Interviewer: The target is the DUF192 domain-containing protein from a Thermococci archaeon.

Target sequence: MGEMVGSSEMGQGPLNPILFSLSRNCPICEVRIASSFLEKLIGLMFKKDFKGCLLIRFNRRGRRANSVHTFFMRFPIDLFFLLDMNVVEIRRGIRPWRVVSPSEPCDSVIESRCDSLDLKVGERLAVLYP

Starting minibinder sequence: EEEFKTPEDVIDFILRKLKSHGFIKSKSSLTKKSRRKYTAVRKALEKFVEAAKNGDEDKAYAILNAISKNKFEFDLQ

Predicted starting complex, target first:
């Protein structure tokens, strides 16, 4: 599936990092990385629209401790839980006002608009920094 | 997947995250200082939920930002 990511804005300037599939050897989308506690807590809260994806890194590997929320979200999202940047669990169509606890041990999660990312369990990912 | 039904559920989730990240001490031996810190944070979270429910996103964000900038977490008084 040698598809071009529909919003390849990274032409010349250093903008956002790119989520890249090592399994498919292709870029997936722009990725925003939640670094501070506040960024991780807010996630996609209040966003009216969102393109690309958000990567939230957890402090440690775990399950329930690494739960995520959809409080005050304006749209449903897909969740891709990762361990060492490998997709280990996918939860699609999570409506606002939910808390999701992963069933698999994970150390990070990708949040995106529903059906915007075509990732599979077992896919190996990387972040390409500008 | 759990559906949350009340503002208290939101506050409790956020408090749990704050505790797990070291912003709040959750020891059984609560001191006066830690009780005041916990109360101040809970009060701020109540204001956050109110702002968010009213659609005042800038205020809601500002409240969370103020909580996160205090590394002892509740010298908000």

Designer: Every structure and binding effect here is a computed prediction, presumably a reasonable guess, and none is measured.

Interviewer: Is the binder's Leu18Ala with Phe48Leu tolerated without loss of affinity?

Designer: No, predicted affinity is lost, so the starting design stays. Leu18 in helix 1 rests on target Phe37, and Phe48 in helix 2 on target Met45 and Phe72. Shrinking both probably removes hydrophobic packing, though the variant has no reliable pose to inspect.

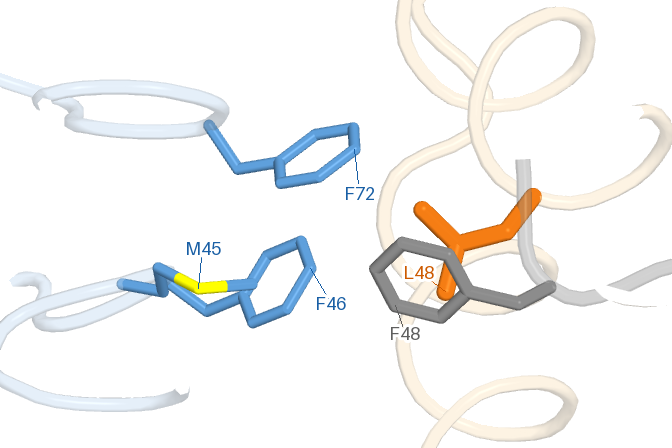
Phe48Leu beside target Met45, Phe46 and Phe72, with the old side chain gray, the new one orange and target residues blue. Here and below, any dashes link polar atoms that lie close in one sampled model; the text goes by what most predictions agree on, which may be fewer bonds.

Interviewer: Claim: the Glu3Tyr, Glu57Val, Tyr61Leu variant and the running best bind about equally. True or false?

Designer: False; the variant is predicted to bind better and becomes the running best. In helix 3, Val57 gives up a salt bridge to target Arg74 but stays against target Phe46, while Leu61 keeps target Ile42 and trades Leu38 for Phe46. In the N-terminal loop, Tyr3 loses the salt bridge to target Arg98 and only grazes the surface. Hydrophobic packing around Phe46 may outweigh both lost charge pairs.

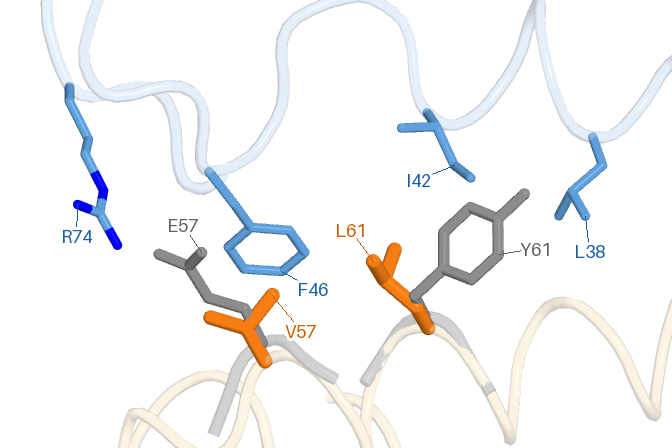
Tyr61Leu and Glu57Val with target Leu38, Ile42, Phe46 and Arg74.

Interviewer: If Phe4Leu, Phe13Ser and Ile14Val were adopted, would they be worth keeping?

Designer: No, predicted binding declines sharply, with no dependable pose. Phe4 has only glancing contacts in the running best, but in helix 1, Phe13 covers target His69, Phe71 and Val99, and Ile14 meets target Leu41. Serine and valine likely leave that surface underfilled.

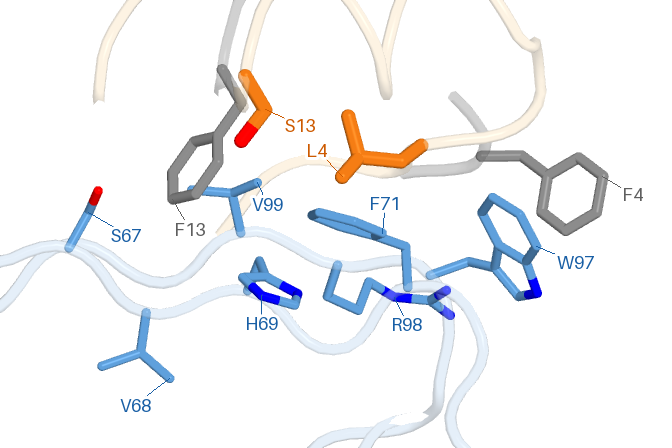
Phe4Leu and Phe13Ser with target His69, Phe71, Trp97 and Val99.

Interviewer: Is His21Asn with Asn65Lys an upgrade over the running best?

Designer: No, it's a predicted sideways move and isn't carried forward. Asn21 in helix 1 reproduces histidine's contact with target Phe37 and hydrogen bond to target Asn59, as an amide plausibly can. Position 65 in helix 3 touches target Leu38 either way.

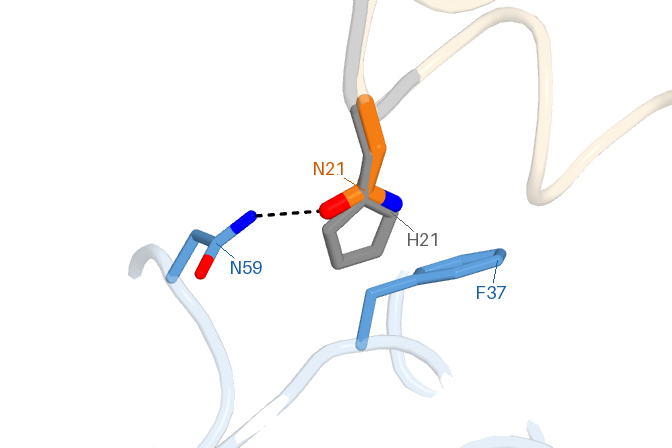
His21Asn with target Phe37 and Asn59.

Interviewer: In your opinion, do Glu1Trp and Ser68Ile push affinity up or down?

Designer: Down, in the prediction, so both are dropped. Trp1 lies against target Arg91 and Val100, which glutamate only brushes, and position 68 in helix 3 switches from target Leu38 to Phe37. These contacts don't explain the decline.

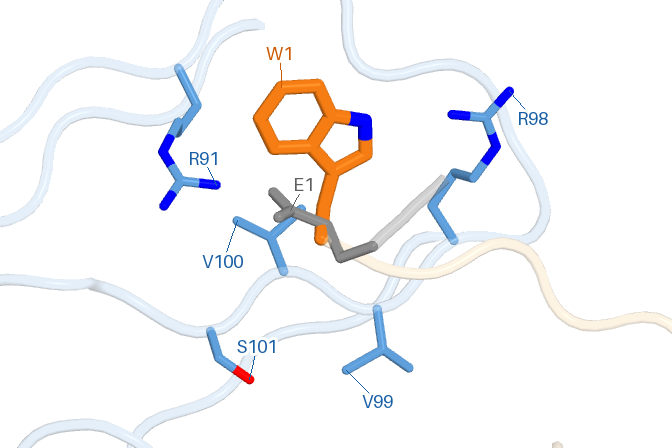
Glu1Trp with target Arg91, Arg98 and Val100.

Interviewer: Evaluate Leu18Phe, Ala52Tyr and Lys53Tyr: better binder, worse binder, or equivalent?

Designer: A far worse binder, as modelled, with no trustworthy placement. In the running best, Leu18 meets target Phe37, while in helix 2 Ala52 tucks against target Phe46 and Phe72, and Lys53 skims the latter. Three new aromatic rings may be more than the interface can fit.

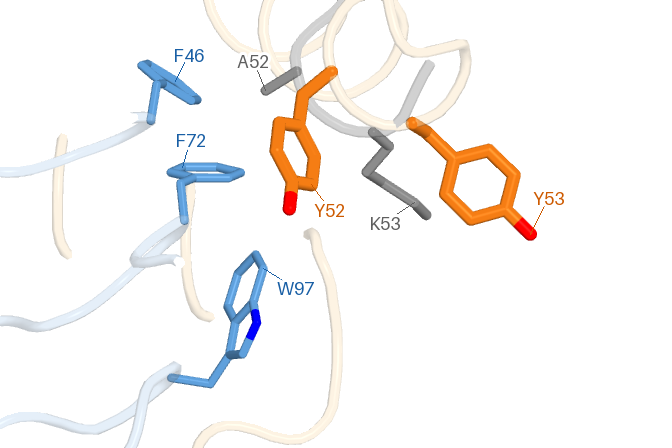
Ala52Tyr and Lys53Tyr with target Phe46, Phe72 and Trp97.

Interviewer: Are Val10Ile, Ile14Leu and Ala60Ser tolerated without loss of affinity?

Designer: No, computed affinity falls. In helix 1, Ile10 adds target Phe72 to its contacts with Phe71 and Trp97, and Leu14 retains target Leu41. In helix 3, Ser60 engages target Phe46 more than alanine does, but binder Leu64 loses target Leu41. That loss, or a hydroxyl on a hydrophobic patch, could be the cost.

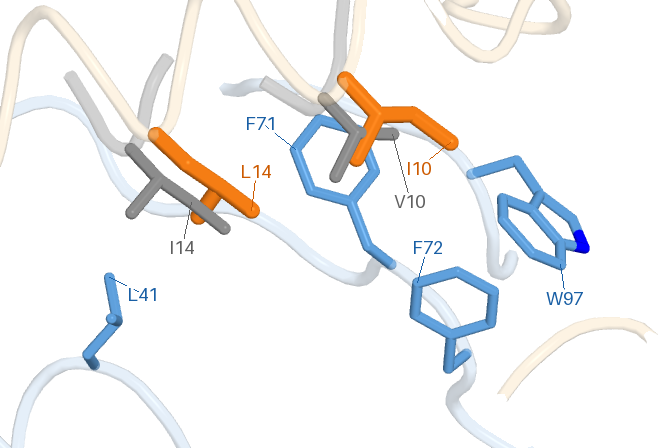
Val10Ile and Ile14Leu with target Leu41, Phe71, Phe72 and Trp97.

Interviewer: Claim: the Glu2Asp, Lys17Ile variant and the running best bind about equally. True or false?

Designer: False; its predicted binding is far worse. Asp2 gains a backbone hydrogen bond with target Val99. Ile17 in helix 1 still touches target Phe37, but cannot make lysine's hydrogen bonds to the backbone of target Ala65 and Ser67. I suspect those bonds anchor the helix to this target loop.

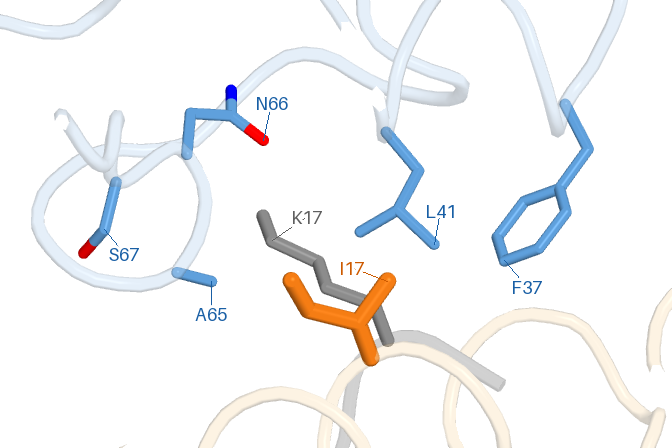
Lys17Ile with target Phe37, Ala65 and Ser67.

Interviewer: Would Phe4Leu, Val10Ala and Ala60Leu be worth keeping for binding?

Designer: No, expected binding drops steeply, and the pose is uncertain. Phe4 and Ala60 touch the target only lightly, whereas Val10 sits against target Phe71 and Trp97. Alanine may be too short to reach those rings, and Leu60 may crowd target Phe46, but the effects can't be separated.

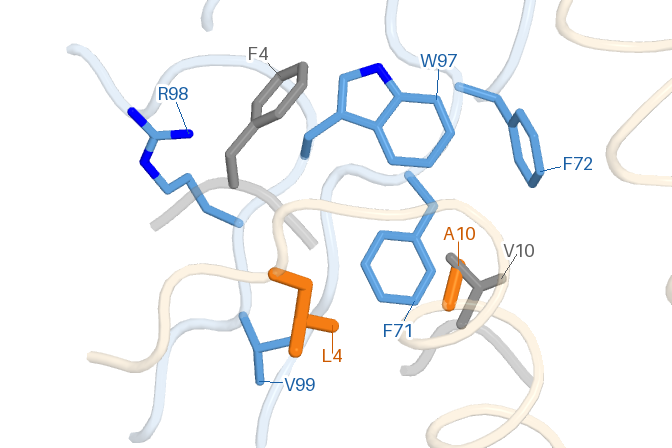
Phe4Leu and Val10Ala with target Phe71, Trp97 and Arg98.

Interviewer: Is Glu2Ala with Lys5Arg and Phe48Trp an upgrade?

Designer: No, it's a large predicted downgrade. Ala2 gains the backbone bond to target Val99, loop position 5 has no lasting contact either way, and Trp48 meets target Met45 and Phe72 just as phenylalanine does. The contacts offer no explanation, though the larger ring might fit poorly.

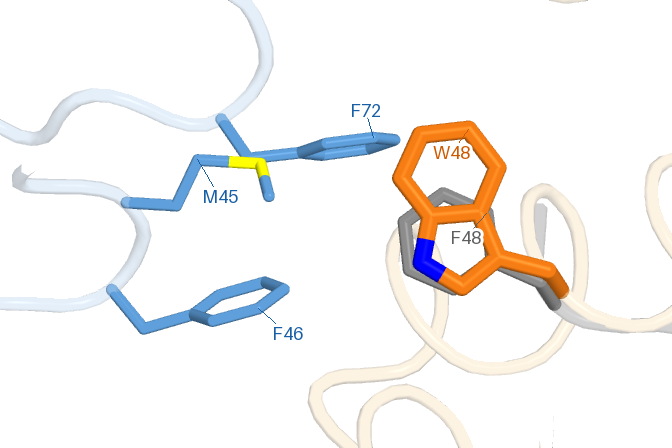
Phe48Trp with target Met45, Phe46 and Phe72.

Interviewer: Which way do you think Lys17Ala, His21Lys and Ala60Leu push affinity?

Designer: Far down, by the prediction, leaving no convincing pose. Ala17 cannot make lysine's bonds to target Ala65 and Ser67, Lys21 may not reproduce histidine's bond to target Asn59, and Leu60 adds bulk near target Phe46. Any of them could contribute.

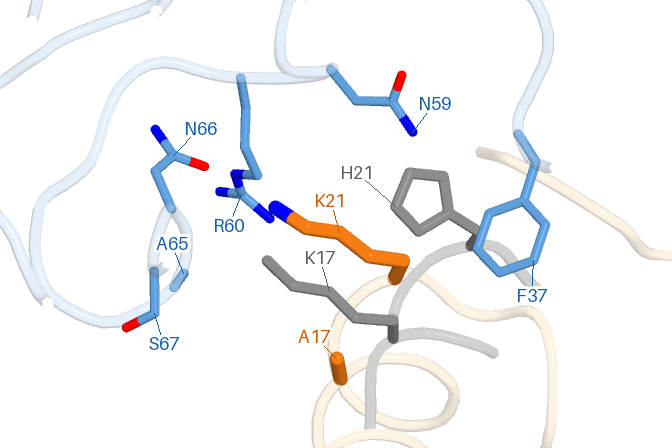
Lys17Ala and His21Lys, laid onto the earlier design's pose, with target Phe37, Asn59, Ala65 and Ser67.

Interviewer: Evaluate Tyr3Glu, Val10Ile and Phe13Glu: better, worse, or equivalent?

Designer: A worse binder, as computed. Position 3 still grazes target Trp97 and Arg98, and Ile10 keeps valine's partners. Glu13 hydrogen-bonds to target Ser67 but loses His69. Binder Glu2 gains bonds to target Arg91 and Arg98, and binder Lys5 to target Trp97. Placing Glu13's charge against target Phe71 and Val99 may cost more than these bonds repay.

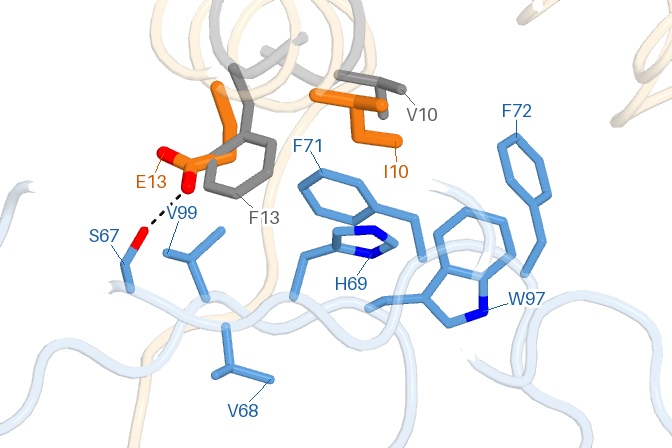
Phe13Glu and Val10Ile with target Ser67, His69, Phe71, Trp97 and Val99.

Interviewer: Are Phe13Met, Ile14Val and Val49Pro tolerated without loss of affinity?

Designer: No, much predicted affinity is lost, and no pose is credible. Met13 removes the ring facing target His69, Phe71 and Val99, and Val14 shortens the side chain on target Leu41. Val49 hardly reaches target Phe72, but proline there could disrupt helix 2, right beside binder Phe48.

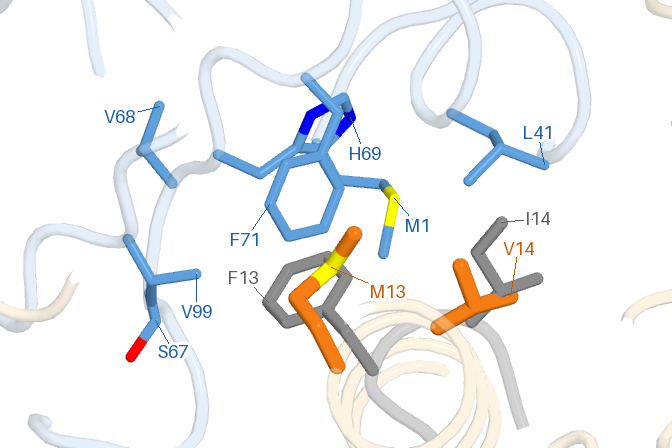
Phe13Met and Ile14Val with target Leu41, His69, Phe71 and Val99.

Interviewer: Claim: the Glu1Asp, Glu2Val, Phe4Val variant and the running best bind about equally. True or false?

Designer: False; it binds better in the prediction and becomes the running best. All three loop positions go from glancing to definite contacts. Asp1 forms a salt bridge with target Arg98 and touches Val100. Val2 and Val4 make backbone hydrogen bonds with target Val99 and Trp97 respectively, and Val4 nestles against target Phe71 and Val99. Valine favors extended backbones, which may support this strand-like pairing.

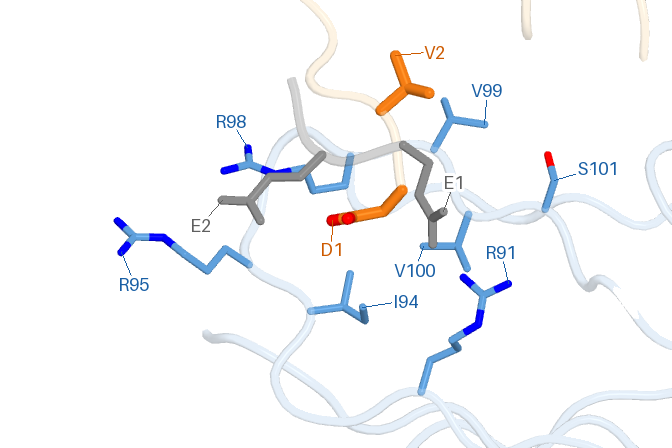
Glu1Asp and Glu2Val with target Arg98, Val99 and Val100.

Interviewer: If Val2Ile and Tyr3Phe were adopted, would they be worth keeping?

Designer: Not especially; modelled binding barely changes, so the running best stands. Ile2 keeps the backbone bond to target Val99, and Phe3 lies on target Trp97 and Arg98 as tyrosine now does. The hydroxyl at position 3 seems dispensable.

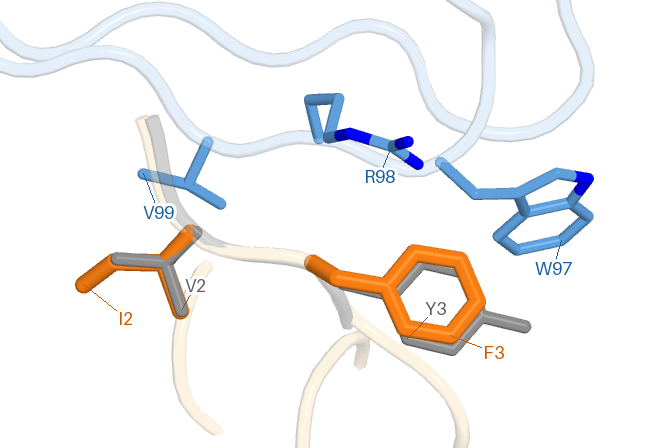
Val2Ile and Tyr3Phe with target Trp97, Arg98 and Val99.

Interviewer: Is Val10Ile with Phe13Tyr an upgrade over the running best?

Designer: Yes, it's a predicted upgrade, and both substitutions carry forward. Tyr13 keeps a ring against target His69, Phe71 and Val99 while adding hydrogen bonds to target Ser67's backbone and side chain. Ile10 reaches target Trp97 as well as Phe71. Binder Lys17 gains another bond to target Ser67, and binder Lys53 settles on target Phe72. Tyrosine plausibly suits this partly polar site, but the round doesn't isolate it.

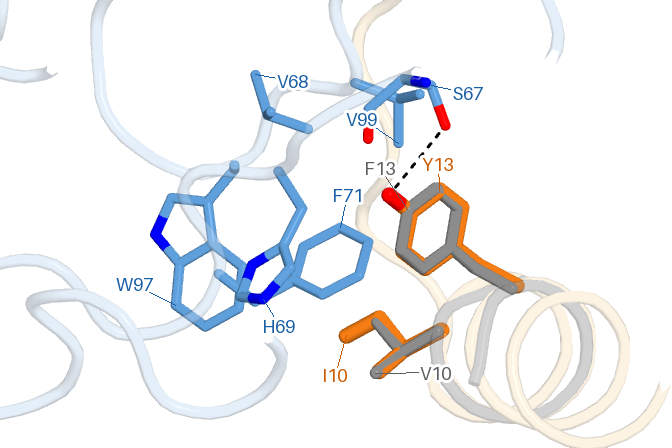
Phe13Tyr and Val10Ile with target Ser67, His69, Phe71, Trp97 and Val99.

Interviewer: What's your view of His21Asn, Ala52Gly and Ile67Val: affinity up or down?

Designer: Neither direction, the prediction suggests, so none is kept. Asn21 again preserves the contacts with target Phe37 and Asn59. Gly52 only skims target Phe46 and Phe72, and binder Asp1 loses target Val100, apparently at little net cost. Position 67 in helix 3 has no persistent contact either way.

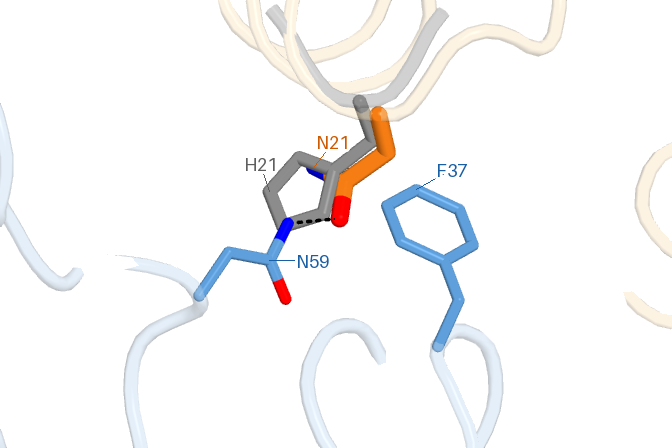
His21Asn beside target Phe37 and Asn59.

Interviewer: Evaluate Lys17Met with Phe48Ile: better binder, worse binder, or equivalent?

Designer: A far worse binder, as predicted. Met17 touches target Phe37 and Leu41 but forfeits lysine's hydrogen bonds, and Ile48 loses target Met45 and Phe72. Binder Tyr13 also loses its bond to target Ser67's backbone, while binder Lys53 and Leu61 leave target Phe72 and Ile42 respectively, suggesting a wider loosening.

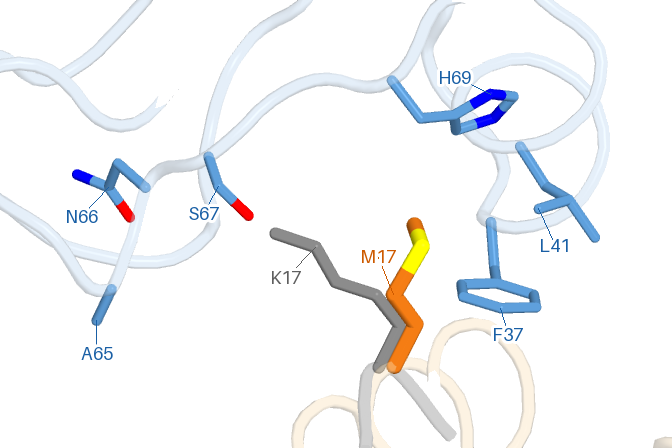
Lys17Met with target Phe37, Leu41, Ala65 and Ser67.

Interviewer: Which design is best overall?

Designer: The one carrying Glu1Asp, Glu2Val, Glu3Tyr, Phe4Val, Val10Ile, Phe13Tyr, Glu57Val and Tyr61Leu. It is predicted to bind far better than the start, with a confidently modelled interface.

Final sequence: DVYVKTPEDIIDYILRKLKSHGFIKSKSSLTKKSRRKYTAVRKALEKFVEAAKNGDVDKALAILNAISKNKFEFDLQ

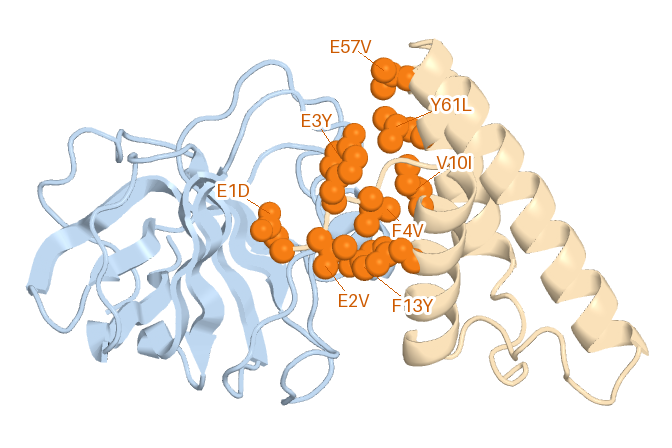
The final complex, with the target pale blue, the binder pale orange and side chains that differ from the start as orange spheres.

Interviewer: What does this target want from a binder?

Designer: The predictions favor broad hydrophobic packing with a few polar anchors. At the binder's N-terminus, they favor backbone pairing with target Trp97 and Val99, here through Val2 and Val4, with Asp1 and an aromatic residue at 3 beside target Arg98.

In helix 1, they favor Ile10 on target Phe71 and Trp97, Ile14 on target Leu41, and Leu18 on target Phe37. Tyr13 and Lys17 combine packing with hydrogen bonds to the target loop around Ser67, and either histidine or asparagine at 21 reaches target Asn59. In the other helices, they favor Phe48 against target Met45 and Phe72, small residues at 52 and 60, and aliphatic ones at 57 and 61 around target Phe46.

They disfavor variants that replace binder Lys17 or Phe48, remove the ring at 13, add bulk at 52 or 60, or put proline at 49. Each of those substitutions comes with others, so its individual blame is an inference. Extra contacts alone don't guarantee better predicted binding.